# Side-chain swaps in a minibinder for a helix-turn-helix protein

The target was a helix-turn-helix DNA binding domain protein from Actinomycetes, or possibly one domain of it.

Target sequence: MSEEFTTAVVERCRWARAHNQGHPLPSWSTAEQVAVALVLRDTDHLAAMGYTVEQAADRVCAETQLSAFGLTGWLNDTRAAVRDGEPG

Starting binder, 78 residues: SQEELKEKLVSLQKQLAPALEKYVAKQKAGAPQEEINSLADELNRYAKAIIKLGFVTEESPEIKKQMAKVKKVLKQVN

In silico complex, binder last:
């Protein structure tokens, strides 16, 4: 598992929630935008990029070297890390 | 309906855990690679369905509970 990518995604999710109403920035890499949108369930952003949820999952699997079942755990853990870092 | 979505998601999560256990057992038994690949493909189909459905499904205590069970099994696959 790429801890560097995961850490970057958590940081960007927190930033997007705090400063961009939960939306990734178009200037981020494709992998980062797709991963952030997947974690935050940003349907509109994925659609704007032309990604289905399945394609987004495939893209993140490729980036993290995870199987799809590994990604289910990754999403759960990443979402939890994003929540834990947010003041209530 | 959210109730229907929640029921489908829980059903998929309940199916994923034993499918994962079967995959691990067959790997340890040295099953033919074709069988291992077929089981892995099945796991990935369940996982993708869970990811897709979870994108539009409101969280519930039962969904959270079933995901925790899946995570425990996922640690065994490593």
């Amino acid at each position: 598992m790429s801890e560097e990518f995961t850490t970057a995604v958590v940081e960007r999710c927190r930033w997007a929630r705090a400063h961009n109403q939960g939306h990734p920035l178009p200037s981020w890499s494709t992998a980062e935008q797709v991963a952030v949108a997947l974690v935050l369930r940003d349907t509109d952003h994925l659609a704007a990029m032309g990604y289905t949820v399945e394609q987004a999952a495939d893209r993140v699997c490729a980036e993290t070297q995870l199987s799809a079942f590994g990604l289910t755990g990754w999403l759960n853990d990443t979402r939890a890390a994003v929540r834990d870092g947010e003041p209530g | 309906s959210q109730e229907e979505l929640k029921e489908k998601l829980v059903s998929l999560q309940k199916q994923l855990a034993p499918a994962l256990e079967k995959y691990v057992a067959k790997q340890k038994a040295g099953a033919p690679q074709e069988e291992i690949n077929s089981l892995a493909d099945e796991l990935n189909r369940y996982a993708k369905a869970i990811i897709k459905l979870g994108f539009v499904t409101e969280e519930s205590p039962e969904i959270k509970k079933q995901m925790a069970k899946v995570k425990k099994v996922l640690k065994q696959v490593n």

The site was mostly helical. The target's Leu38, Leu46, Val53, Leu71 and Leu75 formed a hydrophobic surface for binder helix 2, while its Phe69 met all three binder helices. Its Arg41, Glu54, Asp58, Asn76 and Asp77 supplied polar partners. All structures and outcomes here were computed predictions, unverified by experiment.

Mutant 1. Tyr23Leu replaced a residue in binder helix 1 that had no stable target contact. Predicted engagement improved over the starting design, and this mutant became the baseline. Leu23 made no lasting contact either. Elsewhere, binder Val70 reached the target's Phe69 and binder Asn44 let go of target Ala68, which did not clearly explain the gain.

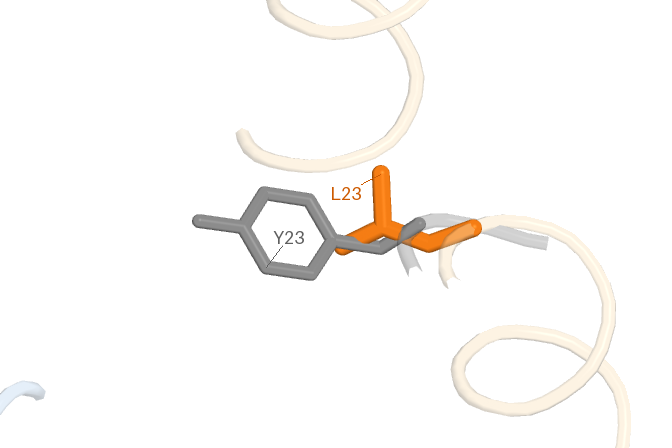
Tyr23Leu, with the old side chain gray and the new one orange; target residues, blue in other close-ups, were too distant to draw. The close-ups each come from a single predicted structure, whose polar contacts are dashed; the text goes by what most predictions agree on, which may be fewer bonds.

Mutant 2. Lys71Leu removed a helix 3 lysine that hydrogen-bonded to the target's Asn76 and formed a salt bridge with its Asp77. In modelled binding, this was a step backward. Leu71 lay against target Phe69 and Gly70, and two salt bridges to target Glu54 also disappeared. The new packing probably could not repay the lost polar interactions.

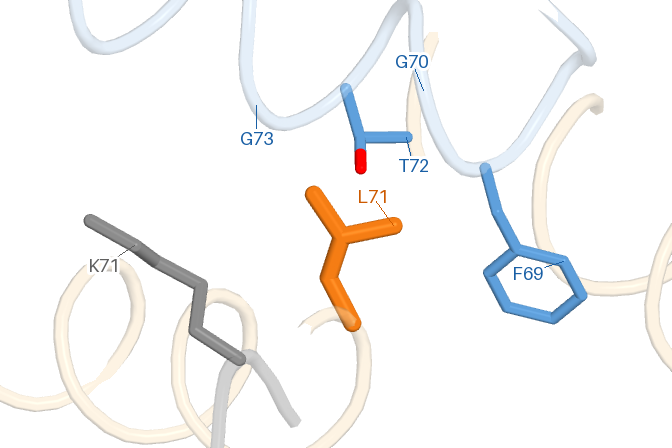
Lys71Leu near target Phe69, Gly70, Thr72 and Gly73, with the old binder laid onto the new pose.

Mutant 3. Ile51Leu altered a helix 2 residue nestled against the target's Ala57, Leu71, Thr72 and Leu75. The swap was expected to weaken the complex. The binder adopted a different pose, with Leu51 on target Phe69. Leucine branches farther from the backbone than isoleucine, so shape seemed to matter beyond hydrophobicity.

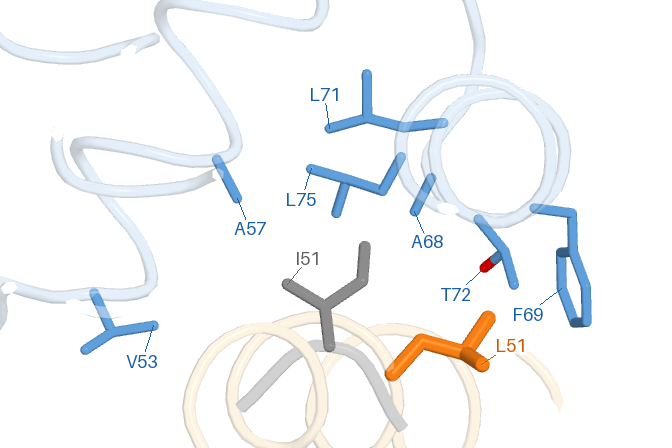
Ile51Leu with target residues including Ala57, Phe69, Leu71, Thr72 and Leu75.

Mutant 4. Lys64Glu reversed the charge of a helix 3 residue with no regular target partner. In silico, affinity rose greatly, and the swap joined the baseline. Glu64 hydrogen-bonded to the target's Asn76, and binder Lys71 gained contact with target Gly73. One plausible cause was the removal of a positive charge near the target's Arg83.

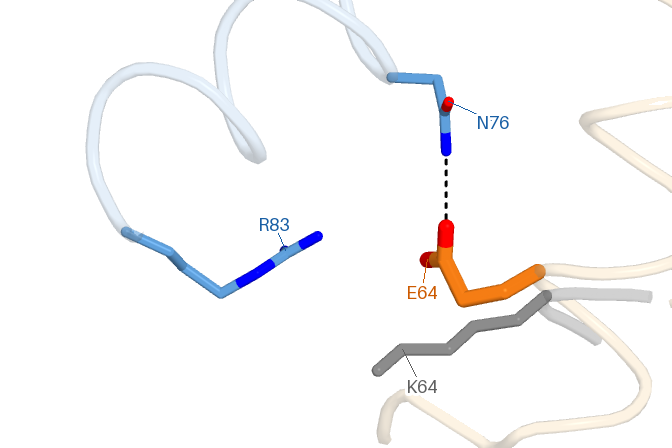
Lys64Glu beside target Asn76 and Arg83.

Mutant 5. Phe55Tyr added a hydroxyl to a helix 2 ring seated among the target's Leu38, Arg41, Thr43, Leu46 and Val53. Predicted engagement fell far below the baseline. No reliable bound arrangement emerged. The pocket may have lacked either room or a hydrogen-bond partner for the hydroxyl.

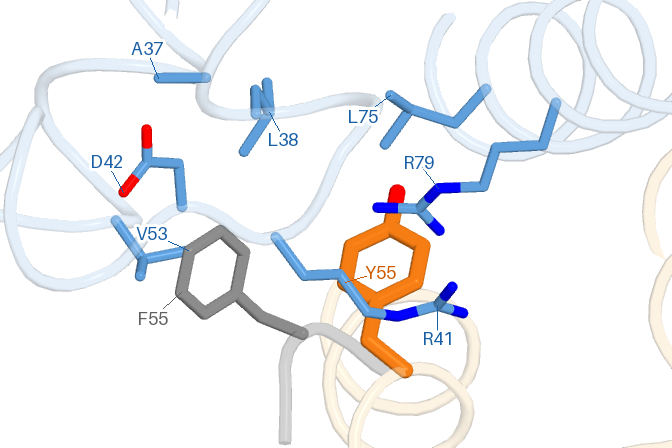
Phe55Tyr laid onto the earlier pose, near target Leu38, Arg41, Val53 and Leu75.

Mutant 6. Leu43Ala shortened a helix 2 side chain that rested on the target's Phe69. For computed binding, this was a large improvement, and it was carried forward. Ala43 still touched that ring, binder Leu23 now joined it, and binder Leu16 and Val70 withdrew. Binder Asn44 regained its hydrogen bond to the backbone of target Ala68. Less bulk probably let this part of the target settle more snugly between the helices.

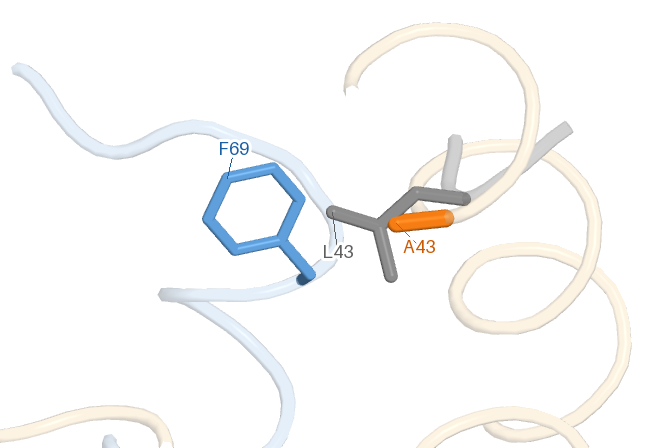
Leu43Ala beside target Phe69.

Mutant 7. Phe55Glu put an acid in place of the ring contacting the target's Leu38, Arg41, Asp42, Thr43, Leu46 and Val53. A much weaker complex was expected. The binder could not be placed with confidence. Burying a carboxylate among hydrophobic groups was probably too costly, even with an arginine nearby.

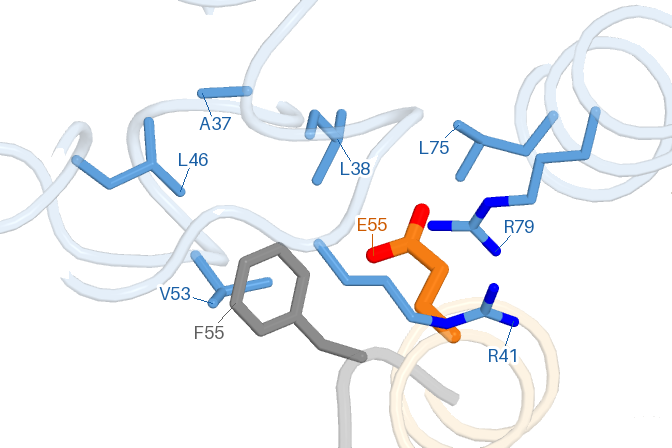
Phe55Glu laid onto the earlier pose, near target Leu38, Arg41, Leu46 and Val53.

Mutant 8. Ala47Gly removed a helix 2 methyl group that met the target's Ala68 and Phe69. In silico, affinity hardly moved, and the baseline stood. Gly47 only grazed those residues and target Thr72, while binder Lys52 gained a salt bridge to target Glu54. The methyl apparently contributed little, or its loss was offset.

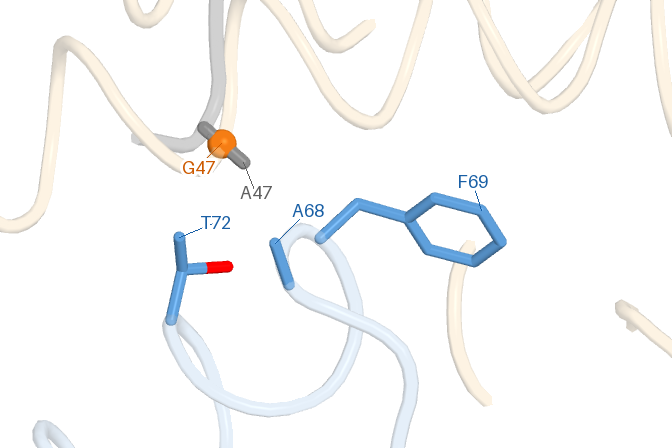
Ala47Gly beside target Ala68, Phe69 and Thr72.

Mutant 9. Asn44Tyr replaced a helix 2 amide that lay against the target's Ala68 and Phe69 and hydrogen-bonded to the backbone of both. Modelled engagement was sharply reduced. Tyr44 kept only the packing against Phe69, and binder Val77 lost touch with that ring. A short amide probably reached the backbone in a way tyrosine could not.

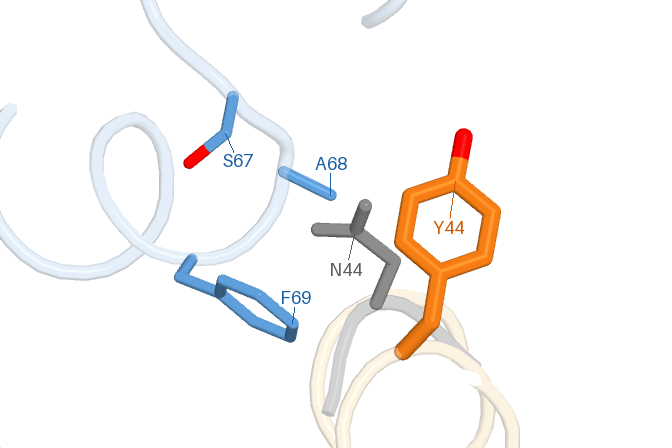
Asn44Tyr beside target Ser67, Ala68 and Phe69.

Mutant 10. Leu23Arg placed a charge where helix 1 now touched the target's Phe69. In predicted binding, it was a long step backward. Arg23 found no stable partner. Binder Leu16 returned to the ring, but binder Ala43 left it and Asn44 lost both bonds to the target backbone. The long, charged side chain likely unsettled the whole hydrophobic cradle.

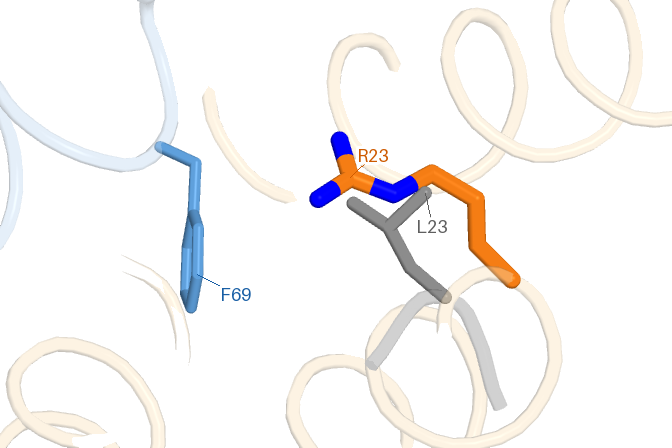
Leu23Arg near target Phe69.

Mutant 11. Ala47Trp enlarged the residue facing the target's Ala68 and Phe69. This was expected to weaken the complex severely. The model gave no trustworthy pose. Since glycine had been tolerated, the likeliest problem was too little space for an indole ring.

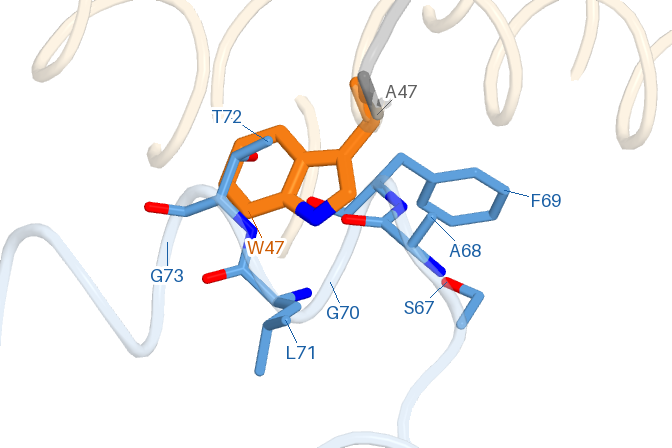
Ala47Trp laid onto the earlier pose, with target Ser67 through Gly73.

Mutant 12. Ile51Val trimmed one carbon from the side chain touching the target's Ala57, Leu71, Thr72 and Leu75. Computed affinity stayed about level, and isoleucine was retained. Val51 held on to the two leucines, while binder Lys48 lost its salt bridge to target Glu54. Valine shares isoleucine's branching at the beta carbon, which may explain why it fared better than leucine.

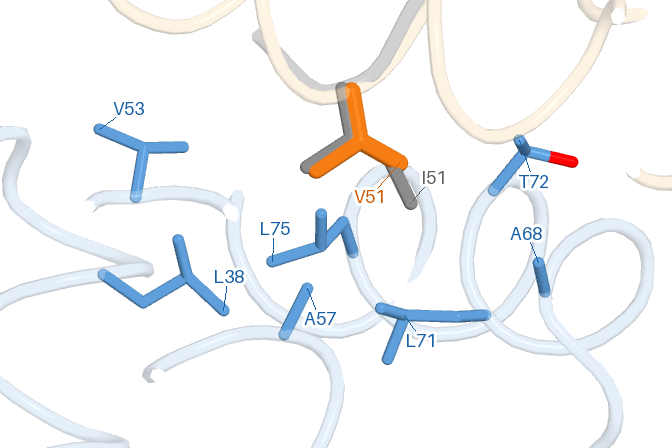
Ile51Val with target residues including Ala57, Leu71, Thr72 and Leu75.

Mutant 13. Phe55Arg exchanged the ring in the pocket of target Leu38, Leu46 and Val53 for a positive charge. Predicted engagement dropped steeply. Again there was no dependable pose. Together, the three swaps here suggested a pocket suited to an entirely nonpolar side chain.

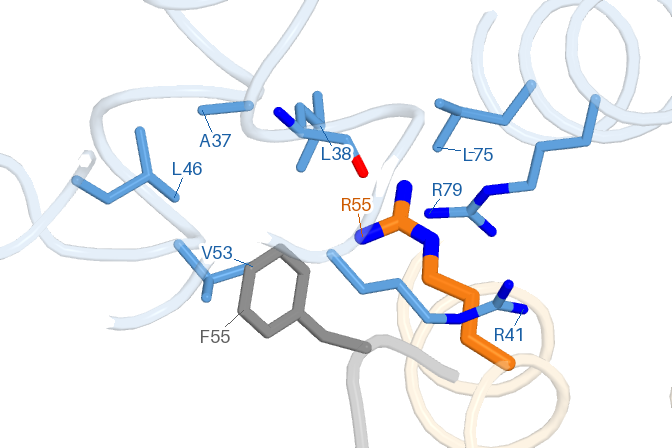
Phe55Arg laid onto the earlier pose, near target Leu38, Arg41, Leu46 and Val53.

Mutant 14. Ala40Trp added bulk at a helix 2 position that only brushed the target's Phe69. Modelled binding showed neither gain nor loss, so the baseline kept alanine. Trp40 lay against target Ser67 and Phe69, and binder Lys52 paired with target Glu54. This edge of the interface apparently had room but offered little reward for filling it.

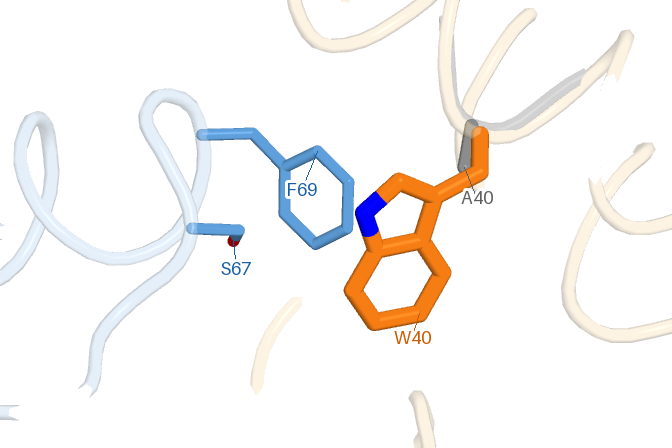
Ala40Trp beside target Ser67 and Phe69.

Mutant 15. Glu64Gly removed the side chain hydrogen-bonded to the target's Asn76. The complex was expected to be about as strong, and glutamate stayed. Gly64 had no lasting contact, and binder Glu59 lost a salt bridge to target Arg83. The earlier gain here therefore probably owed more to losing lysine than to making the hydrogen bond.

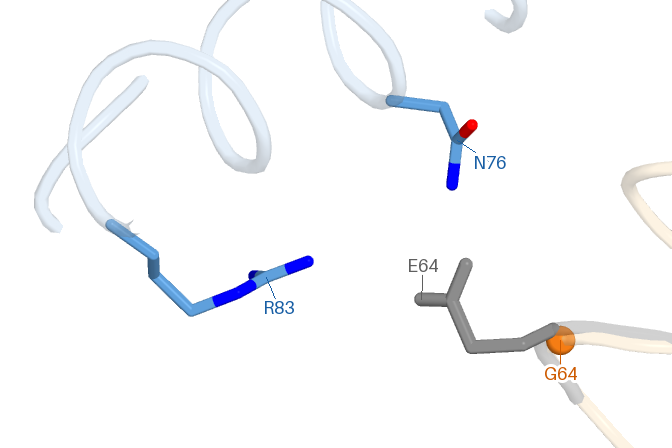
Glu64Gly near target Asn76 and Arg83.

Mutant 16. Lys48Trp replaced a helix 2 lysine that formed a salt bridge with the target's Glu54 and touched its Ala68. In silico, affinity was essentially unaltered, and the swap was not kept. Trp48 spread over target Glu54, Ala57, Asp58 and Ala68, so broader packing may have balanced the lost charge pair.

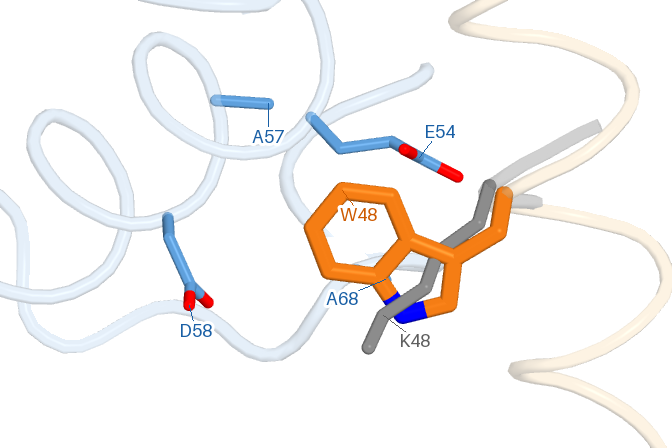
Lys48Trp beside target Glu54, Ala57, Asp58 and Ala68.

Mutant 17. Val70Leu lengthened a helix 3 residue in glancing contact with the target's Thr72. Predicted engagement was comparable to the baseline, which stood. Leu70 made no consistent contact, and binder Glu59 lost a salt bridge to target Arg41. Neither interaction seemed to carry much weight.

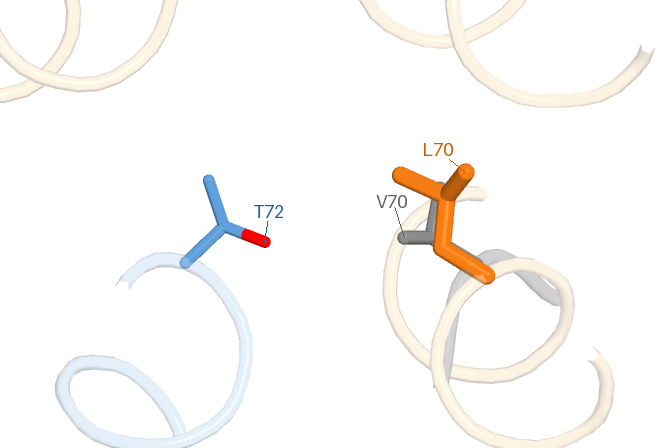
Val70Leu near target Thr72.

The best design overall was mutant 6, which combined Tyr23Leu, Leu43Ala and Lys64Glu. It ranked far above the start in predicted binding and had a confidently modelled interface.

Final sequence: SQEELKEKLVSLQKQLAPALEKLVAKQKAGAPQEEINSLADEANRYAKAIIKLGFVTEESPEIEKQMAKVKKVLKQVN

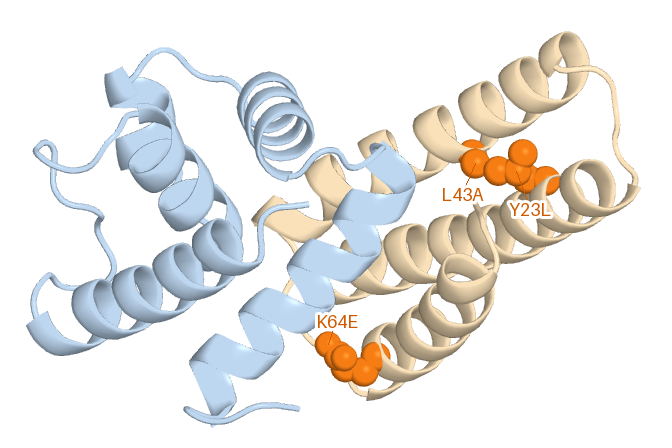
The final complex, with the target pale blue, the binder pale orange, and binder Leu23, Ala43 and Glu64 as orange spheres.

The predictions favored a binder with two hydrophobic anchors. In one, binder Phe55 filled the pocket around target Leu38, Leu46 and Val53, beside an isoleucine or valine at position 51 for target Leu71 and Leu75. In the other, the binder cradled the target's Phe69 with leucine at 23 and small residues at 43 and 47. The preferred polar support came from binder Asn44, bonded to the target backbone, and binder Lys71, paired with target Asn76 and Asp77.

The predictions argued against a hydroxyl or charge at binder position 55, leucine at 43, 51 or 71, tryptophan at 47, tyrosine at 44, arginine or tyrosine at 23, and lysine at 64. Positions 40, 48 and 70 accepted the larger side chains tried, but with no expected gain in affinity.